Student: The target is a bacterial short-chain dehydrogenase: MEVNFFGVLNVTQAVLPQFRKQGSGHLIQVTSMGGVMVFPNLGGYHASKWAVEGLTESLVQEVSKFGIKVTLVEPGGYETDWAGASAVHAAPLPQYDFIRQDMMAMAERMPANFVGNPAATGPAILKLVDAPEPPLRLLLGVAPTLMIGDIYAKRLQTWKDWEHVTIAATGK
The starting nanobody is: QVQLQESGGGLVQAGGSLRLSCAASGNIDNIFFMGWYRQAPGKEREFVAGIFRLGTIYADSVKGRFTISRDNAKNTVYLQMNSLKPEDTAVYYCAAMDYNRYPGYWGQGTQVTVSS

Predicted starting complex, target first:
């Protein structure tokens, strides 16, 4: 978490004064689908990506009045991302080895058009840079397209299903 | 716990068709993916086809010949296999992934044999 999060913070703080002086600029933060959803055994990775998502979203309201555009680019399903267990960020705990093995078997066998082609990211970034009103968030690839909408629909439904408890917690 | 029950395997001549079924039961509310993998003798298990709530994906080797579909009322996923080839001979496994739990569930497999 610390290196990714504080590294992004330091770079953002360095470029914003110049963008404010210009009255223009496009802050593009590359995170991943792992910044808006999670898989097991990658908690440090996800926490770092989620922190960048939160930082960047908090900044958008502060900098938009200076003509600064902000986009979170959220790639997913690239081969290295699905094989992320081989890039160990913390020592694996043996009691969780079965989770890692099952997940590796299913995810590694996914076809290349699900995992994504890094060569296609260049054209997508060009479209983003050329857009007069770029989005705050841009998902890249088939995997996030198939998964993120469903995850967030379920999250919204959970809040709706428990709304009576939530409102009651206001008290009198 | 999720249980996956496959059915529909068997022996078929090349060029023929089979339809596999996988019924899911148990705590299925958080399953976001169901699909089919296969393992031929002496080979590693490989992806065949999968269905998410928002779309489907296929291995290149089966595109145009196999179709995956879902009956949400029965919590059942189907694999329609047309124009079968001897190379499609394998044990076919149903698989499912869950958002919040133990990430993978496998069925016990059903044999598909395609004779020339």
């Amino acid at each position: 978490m610390e290196v990714n999060f504080f590294g992004v913070l330091n770079v953002t703080q360095a470029v914003l004064p110049q963008f404010r002086k210009q009255g223009s600029g496009h802050l593009i933060q590359v995170t991943s689908m792992g910044g808006v959803m999670v898989f097991p055994n990658l908690g440090g990775y996800h926490a770092s990506k989620w922190a960048v998502e939160g930082l960047t979203e908090s900044l958008v309201q502060e900098v938009s009045k200076f003509g600064i555009k902000v986009t979170l680019v959220e790639p997913g399903g690239y081969e290295t991302d699905w094989a992320g267990a081989s890039a160990v960020h913390a020592a694996p705990l043996p009691q969780y080895d079965f989770i890692r093995q099952d997940m590796m078997a299913m995810a590694e066998r996914m076809p290349a058009n699900f995992v994504g082609n890094p060569a296609a990211t260049g054209p997508a970034i060009l479209k983003l840079v050329d857009a007069p009103e770029p989005p705050l968030r841009l998902l890249l690839g088939v995997a996030p397209t198939l998964m993120i909408g469903d995850i967030y629909a379920k999250r919204l439904q959970t809040w709706k299903d428990w709304e009576h408890v939530t409102i009651a917690a206001t008290g009198k | 716990q999720v249980q996956l029950q496959e059915s529909g395997g068997g022996l078929v001549q090349a060029g023929g068709s089979l339809r596999l079924s996988c019924a899911a039961s148990g705590n299925i509310d958080n399953i976001f993916f169901m699909g089919w993998y296969r393992q031929a003798p002496g080979k590693e298990r490989e992806f065949v086809a999968g269905i998410f709530r928002l779309g489907t994906i296929y291995a290149d080797s089966v595109k145009g010949r196999f179709t995956i579909s879902r009956d949400n009322a029965k919590n059942t996923v189907y694999l329609q296999m047309n124009s079968l080839k001897p190379e499609d001979t394998a044990v076919y496994y149903c698989a499912a992934m869950d958002y919040n739990r133990y990430p993978g569930y496998w069925g016990q497999g059903t044999q598909v044999t395609v004779s020339s």
All structures and outcomes here are computed predictions, not measurements.

If the starting design acquires A96T+Y99K, which way does binding move?

Tutor: Sharply downward, by prediction, so the start remains the running best. Binder Ala96 grazes target Met106, while binder Tyr99 hydrogen-bonds to target Asp150 and lies against Ile151 and Lys154. The variant cannot be placed reliably. Losing the ring and bringing positive charge near target Lys154 may hurt, but neither edit is isolated.

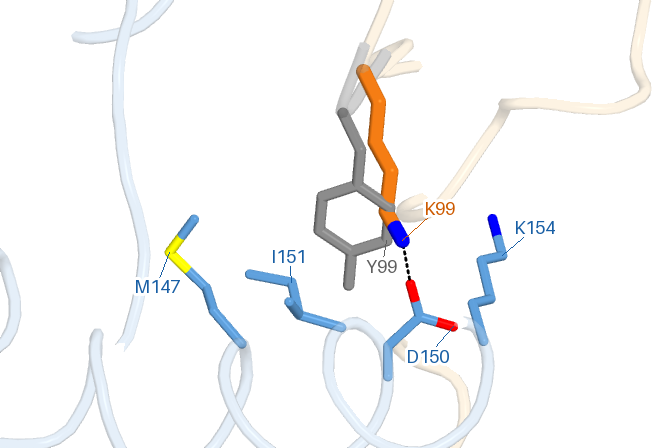
Y99K beside target Asp150, Ile151 and Lys154, with the old side chain gray, the new one orange and target residues blue. Throughout, dashed lines are the polar contacts of just the one model drawn; some don't hold up in repeat predictions, and the text doesn't count them.

Student: Would an I57T+M97L+Y102F variant lose grip?

Tutor: Yes, its predicted grip loosens greatly, leaving no dependable arrangement. Beforehand, binder Ile57 meets target Pro111, Phe114 and Leu146, while binder Met97 and Tyr102 meet target Met106 and Ile99, respectively. Any of these nonpolar contacts might be disturbed.

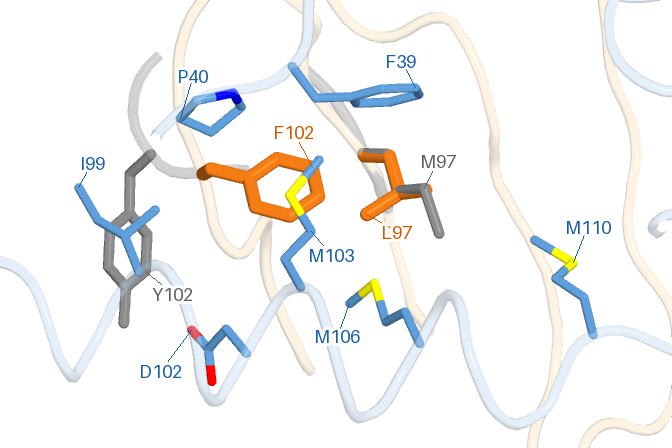
Y102F and M97L, overlaid on the earlier pose, near target Ile99, Met103 and Met106.

Student: Can I57S alone be regarded as beneficial?

Tutor: No, it is predicted to be very detrimental, and its placement is uncertain. A small, polar serine probably cannot cover target Pro111, Phe114 and Leu146 as isoleucine does.

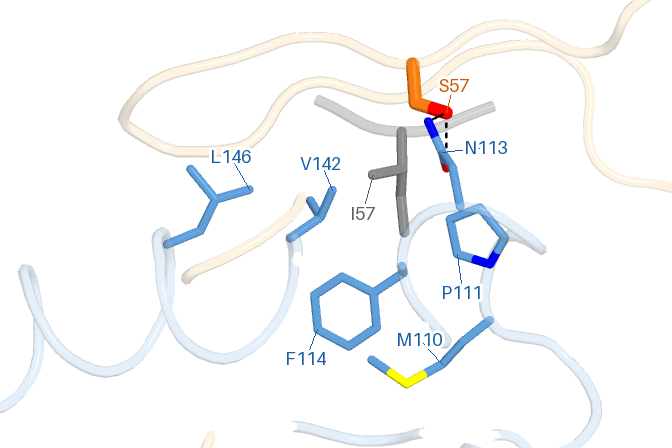
I57S near target Pro111, Phe114 and Leu146.

Student: Where does binding go with Y102F+P103W?

Tutor: Upward, in the prediction, making this the running best. Both old binder residues contact target Ile99. Binder Trp103 keeps that contact, while Phe102 now nestles among target Phe39, Pro40, Arg100, Met103 and Met104. Binder Tyr99 also gains a hydrogen bond to the backbone of target Val38. Broader packing plausibly helps, though the credit belongs to the pair.

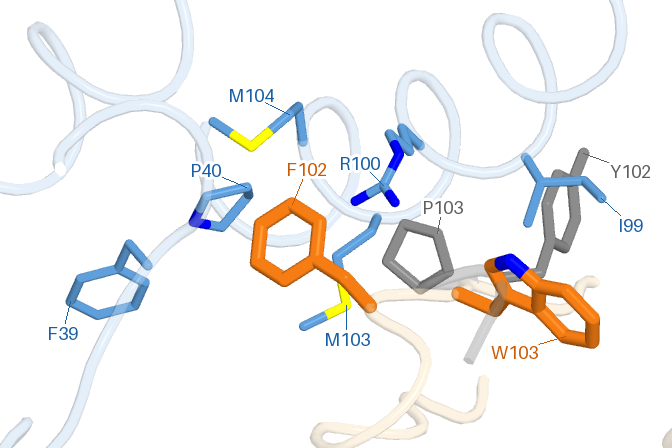
Y102F+P103W, with the old binder overlaid on the new pose, near target Phe39, Pro40 and Ile99.

Student: Would R53Y+G55D+G104F loosen the hold?

Tutor: Yes, the expected hold is far weaker, with no trustworthy fit. The edits remove binder Arg53's salt bridge to target Asp150 and add side chains where binder Gly55 skims target Leu146 and binder Gly104 skims the target helix around Met103. Lost charge pairing and crowding are both plausible.

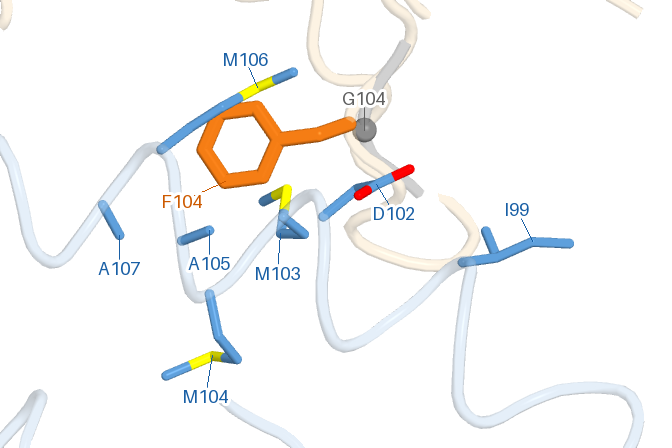
G104F, overlaid on the earlier pose, near target Asp102, Met103 and Met106.

Student: Does F52V+I57L+F102W benefit engagement?

Tutor: No, modelled engagement is far worse, and no clear binding mode emerges. Binder Phe52 and Ile57 share target Phe114, and binder Phe102 sits by target Phe39 and Pro40. All the replacements are hydrophobic, which suggests that shape matters too.

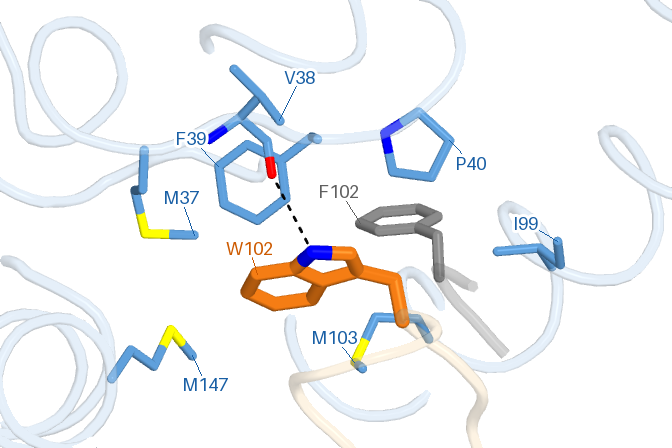
F102W near target Phe39, Pro40 and Met103.

Student: If the running best acquires W103E, which way does binding move?

Tutor: Downward, the prediction says. Binder Glu103 still reaches target Ile99, but binder Tyr99 loses target Val38 and binder Phe102 loses target Arg100. A carboxylate likely suits isoleucine poorly and may support the loop less well.

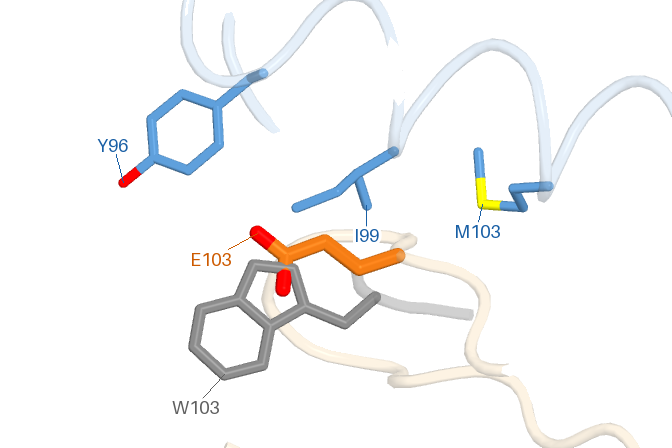
W103E near target Tyr96, Ile99 and Met103.

Student: Would F52L+I57V+Y58E lose grip?

Tutor: Yes, a large loss is predicted, with the complex unresolved. Binder Phe52 and Ile57 both shrink beside target Phe114, and a charge replaces binder Tyr58, which brushes target Pro111. Thinner nonpolar coverage may be responsible.

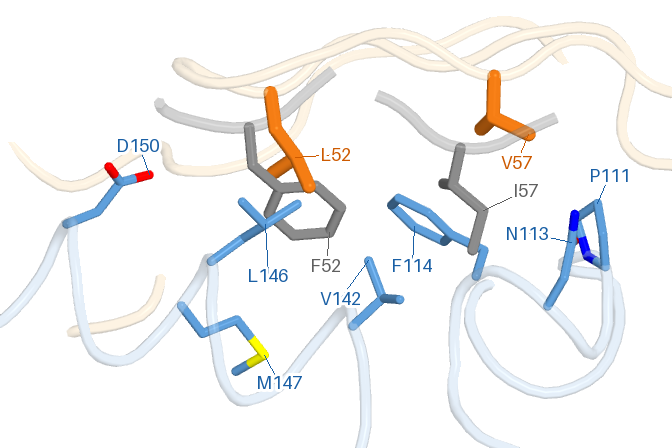
F52L and I57V near target Pro111, Phe114 and Leu146.

Student: Is F33H+I57F beneficial?

Tutor: No, it is computed to be very harmful, and no reliable orientation appears. Histidine is a more polar partner for target Met110 than binder Phe33, and a ring may fit badly where binder Ile57 meets target Pro111 and Phe114.

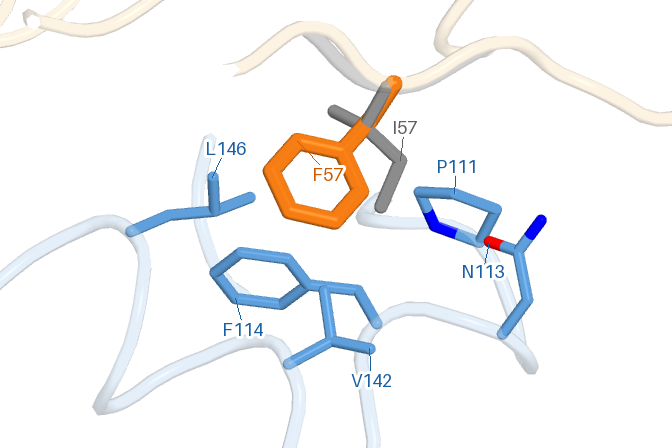
I57F, overlaid on the earlier pose, near target Pro111 and Phe114.

Student: Which direction does a round with L54R+I57M+Y58T take?

Tutor: Downward in predicted binding. Binder Met57 retains target Pro111 and Phe114, and binder Arg54 adds a hydrogen bond to the backbone of target Thr145. However, binder Thr58 makes no steady contact and binder Phe32 loses target Asp150. These mixed changes do not clearly explain the decline.

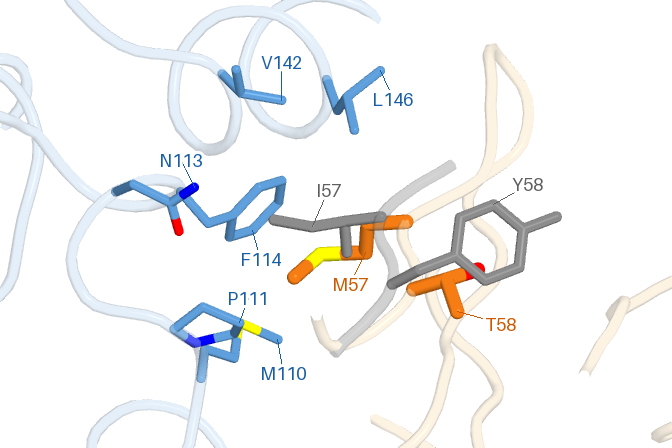
I57M and Y58T near target Pro111, Asn113 and Phe114.

Student: Would N30D weaken the grip?

Tutor: No, the predicted grip tightens, and the edit joins the running best. Binder Asn30 only brushes target Lys154, whereas Asp30 forms a salt bridge with it. Charge pairing at almost unchanged size is the likely reason.

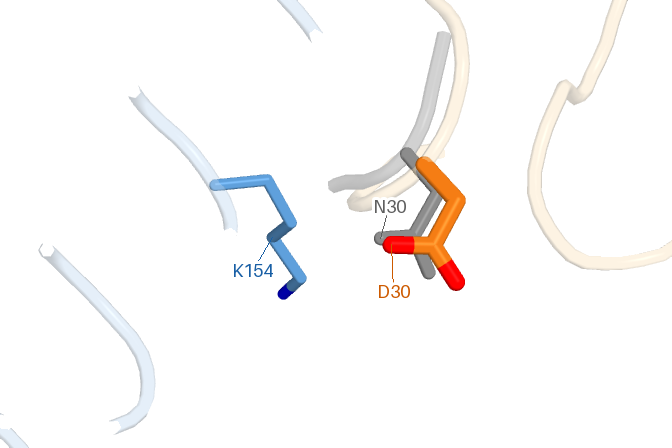
N30D beside target Lys154.

Student: Can F33W+Y99F be considered helpful?

Tutor: No, it is predicted to be detrimental. Binder Trp33 keeps target Met110, but binder Phe99 trades target Val38 and Ile151 for Met103 and Met147. Without the hydroxyl, its hydrogen bond to the target backbone is gone, which may contribute.

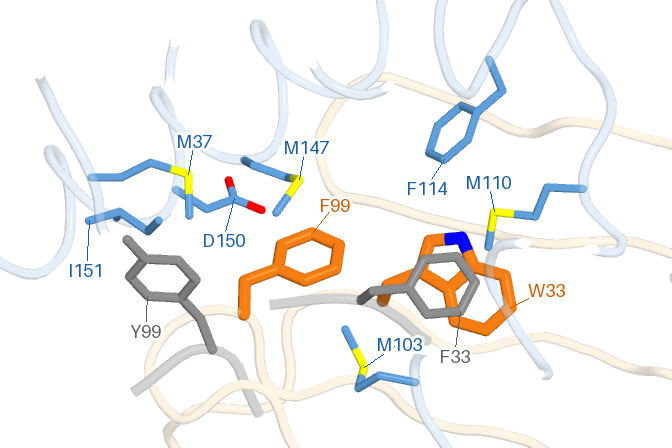
Y99F and F33W near target Met103, Met110 and Met147.

Student: Where would G104K send binding?

Tutor: Steeply downward, as modelled, with no credible placement. Binder Gly104 lies just against target Ile99, Asp102, Met103 and Met106. There is probably no room for lysine, even with an acidic partner nearby.

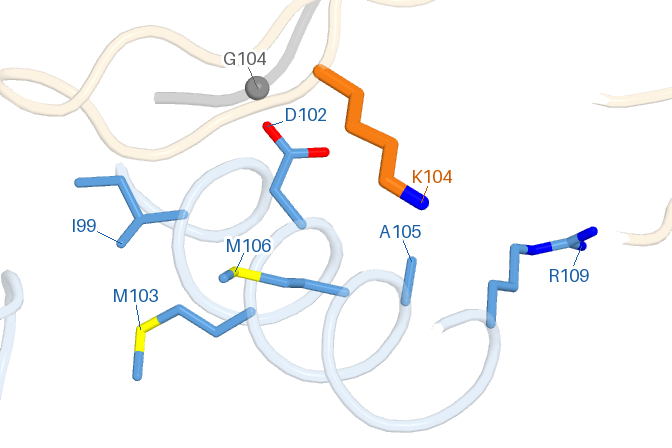
G104K near target Ile99, Asp102 and Met106.

Student: Would F52T+Y58F lose its hold?

Tutor: Yes, the computed hold slackens greatly. Binder Thr52 keeps target Phe114 and Leu146 but loses Met147, and binder Phe58 no longer grazes target Asn113. Binder Arg53 and Leu54 also shift their packing away from target Asp150 and Gly149. Losing the binder's Phe52 ring may unsettle this loop.

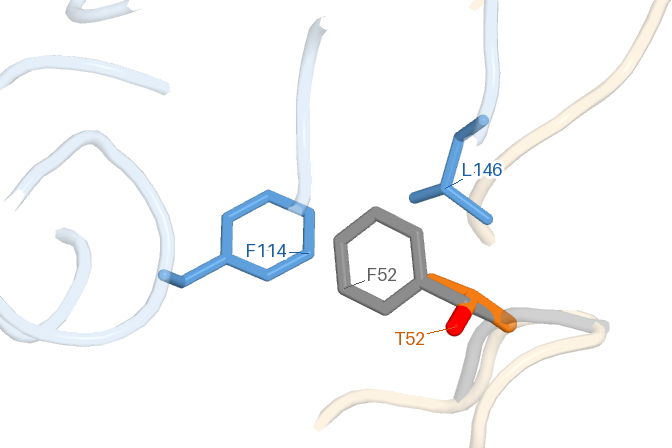
F52T, with the old binder overlaid on the new pose, near target Phe114 and Leu146.

Student: Is A96L+F102Y+Y105W good for engagement?

Tutor: Yes, it is predicted to help, and all three edits enter the running best. Binder Tyr105 only grazes target Met106, whereas Trp105 rests against target Ile99. Binder Leu96 stays marginal, and the restored Tyr102 contacts target Phe39, Pro40 and Met103. Binder Arg53 also regains its salt bridge to target Asp150. The tryptophan's packing may help, but no edit is isolated.

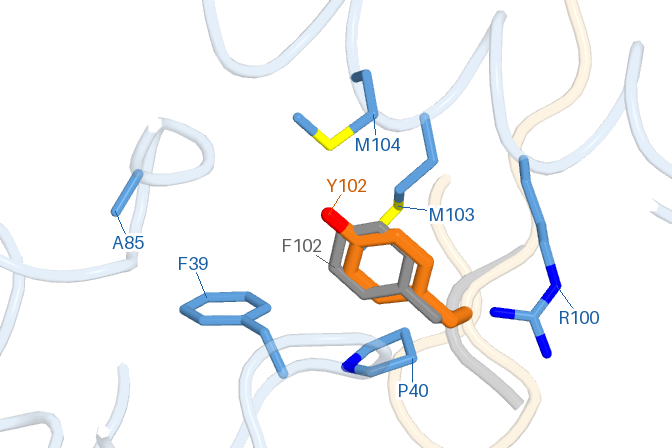
F102Y near target Phe39, Pro40 and Met103.

Student: If the running best acquires F52Y, how does binding move?

Tutor: Far downward, by prediction, with no settled arrangement. Binder Phe52 lies against target Phe114 and Leu146, where an added hydroxyl may lack both space and a polar partner.

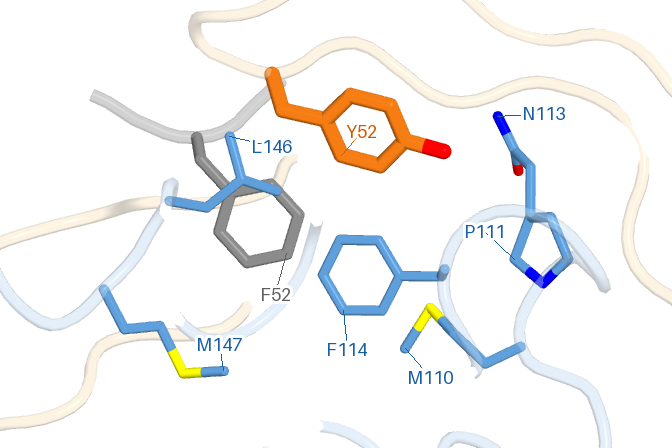
F52Y near target Phe114 and Leu146.

Student: Would G55A lose grip?

Tutor: Yes, its expected grip is much looser. Binder Ala55 presses on target Leu146, which glycine merely skims, but binder Leu54 loses target Leu146 and Gly149. The methyl may displace its neighbor or disfavor a backbone turn that glycine allows.

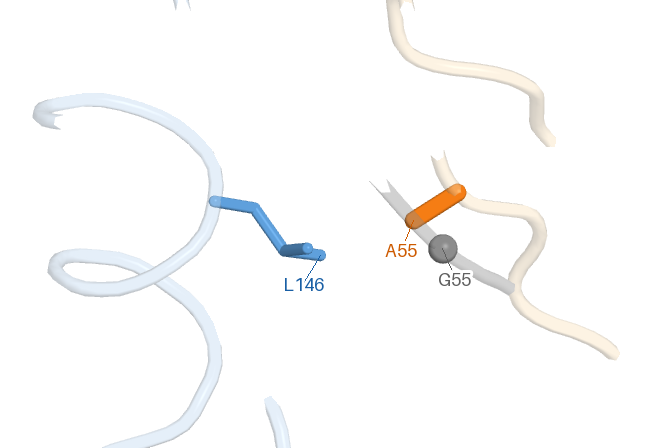
G55A beside target Leu146.

Student: Which design comes out best overall?

Tutor: The one carrying N30D+A96L+P103W+Y105W: QVQLQESGGGLVQAGGSLRLSCAASGNIDDIFFMGWYRQAPGKEREFVAGIFRLGTIYADSVKGRFTISRDNAKNTVYLQMNSLKPEDTAVYYCALMDYNRYWGWWGQGTQVTVSS
Its predicted binding is far better than the start's, with moderate confidence in the interface.

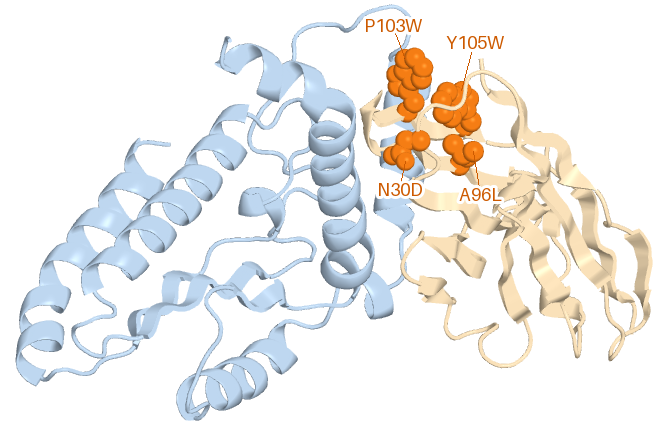
The whole final complex, with the target pale blue, the binder pale orange and side chains that differ from the start as orange spheres.

Student: What does this target want from a binder?

Tutor: The predictions favor closely fitted hydrophobic coverage. Binder Phe52, Leu54 and Ile57 cover the target's Phe114 and Leu146 patch. Binder Trp103 and Trp105 meet target Ile99, and an aromatic at binder position 102 meets target Phe39 and Pro40. Binder Phe33, Met97 and the framework's Tyr37, Phe47 and Trp106 cover target Met106 and Met110.

Among polar contacts, they favor binder Asp30 opposite target Lys154, and retain binder Arg53 opposite target Asp150 and the binder's Tyr99 hydroxyl at the backbone of target Val38.

They disfavor enlarging binder Gly55 or Gly104, putting an acid at binder position 103, or adding polarity at binder Phe52 or Ile57. Even hydrophobic replacements at those two positions fare poorly, though they appear only alongside other edits.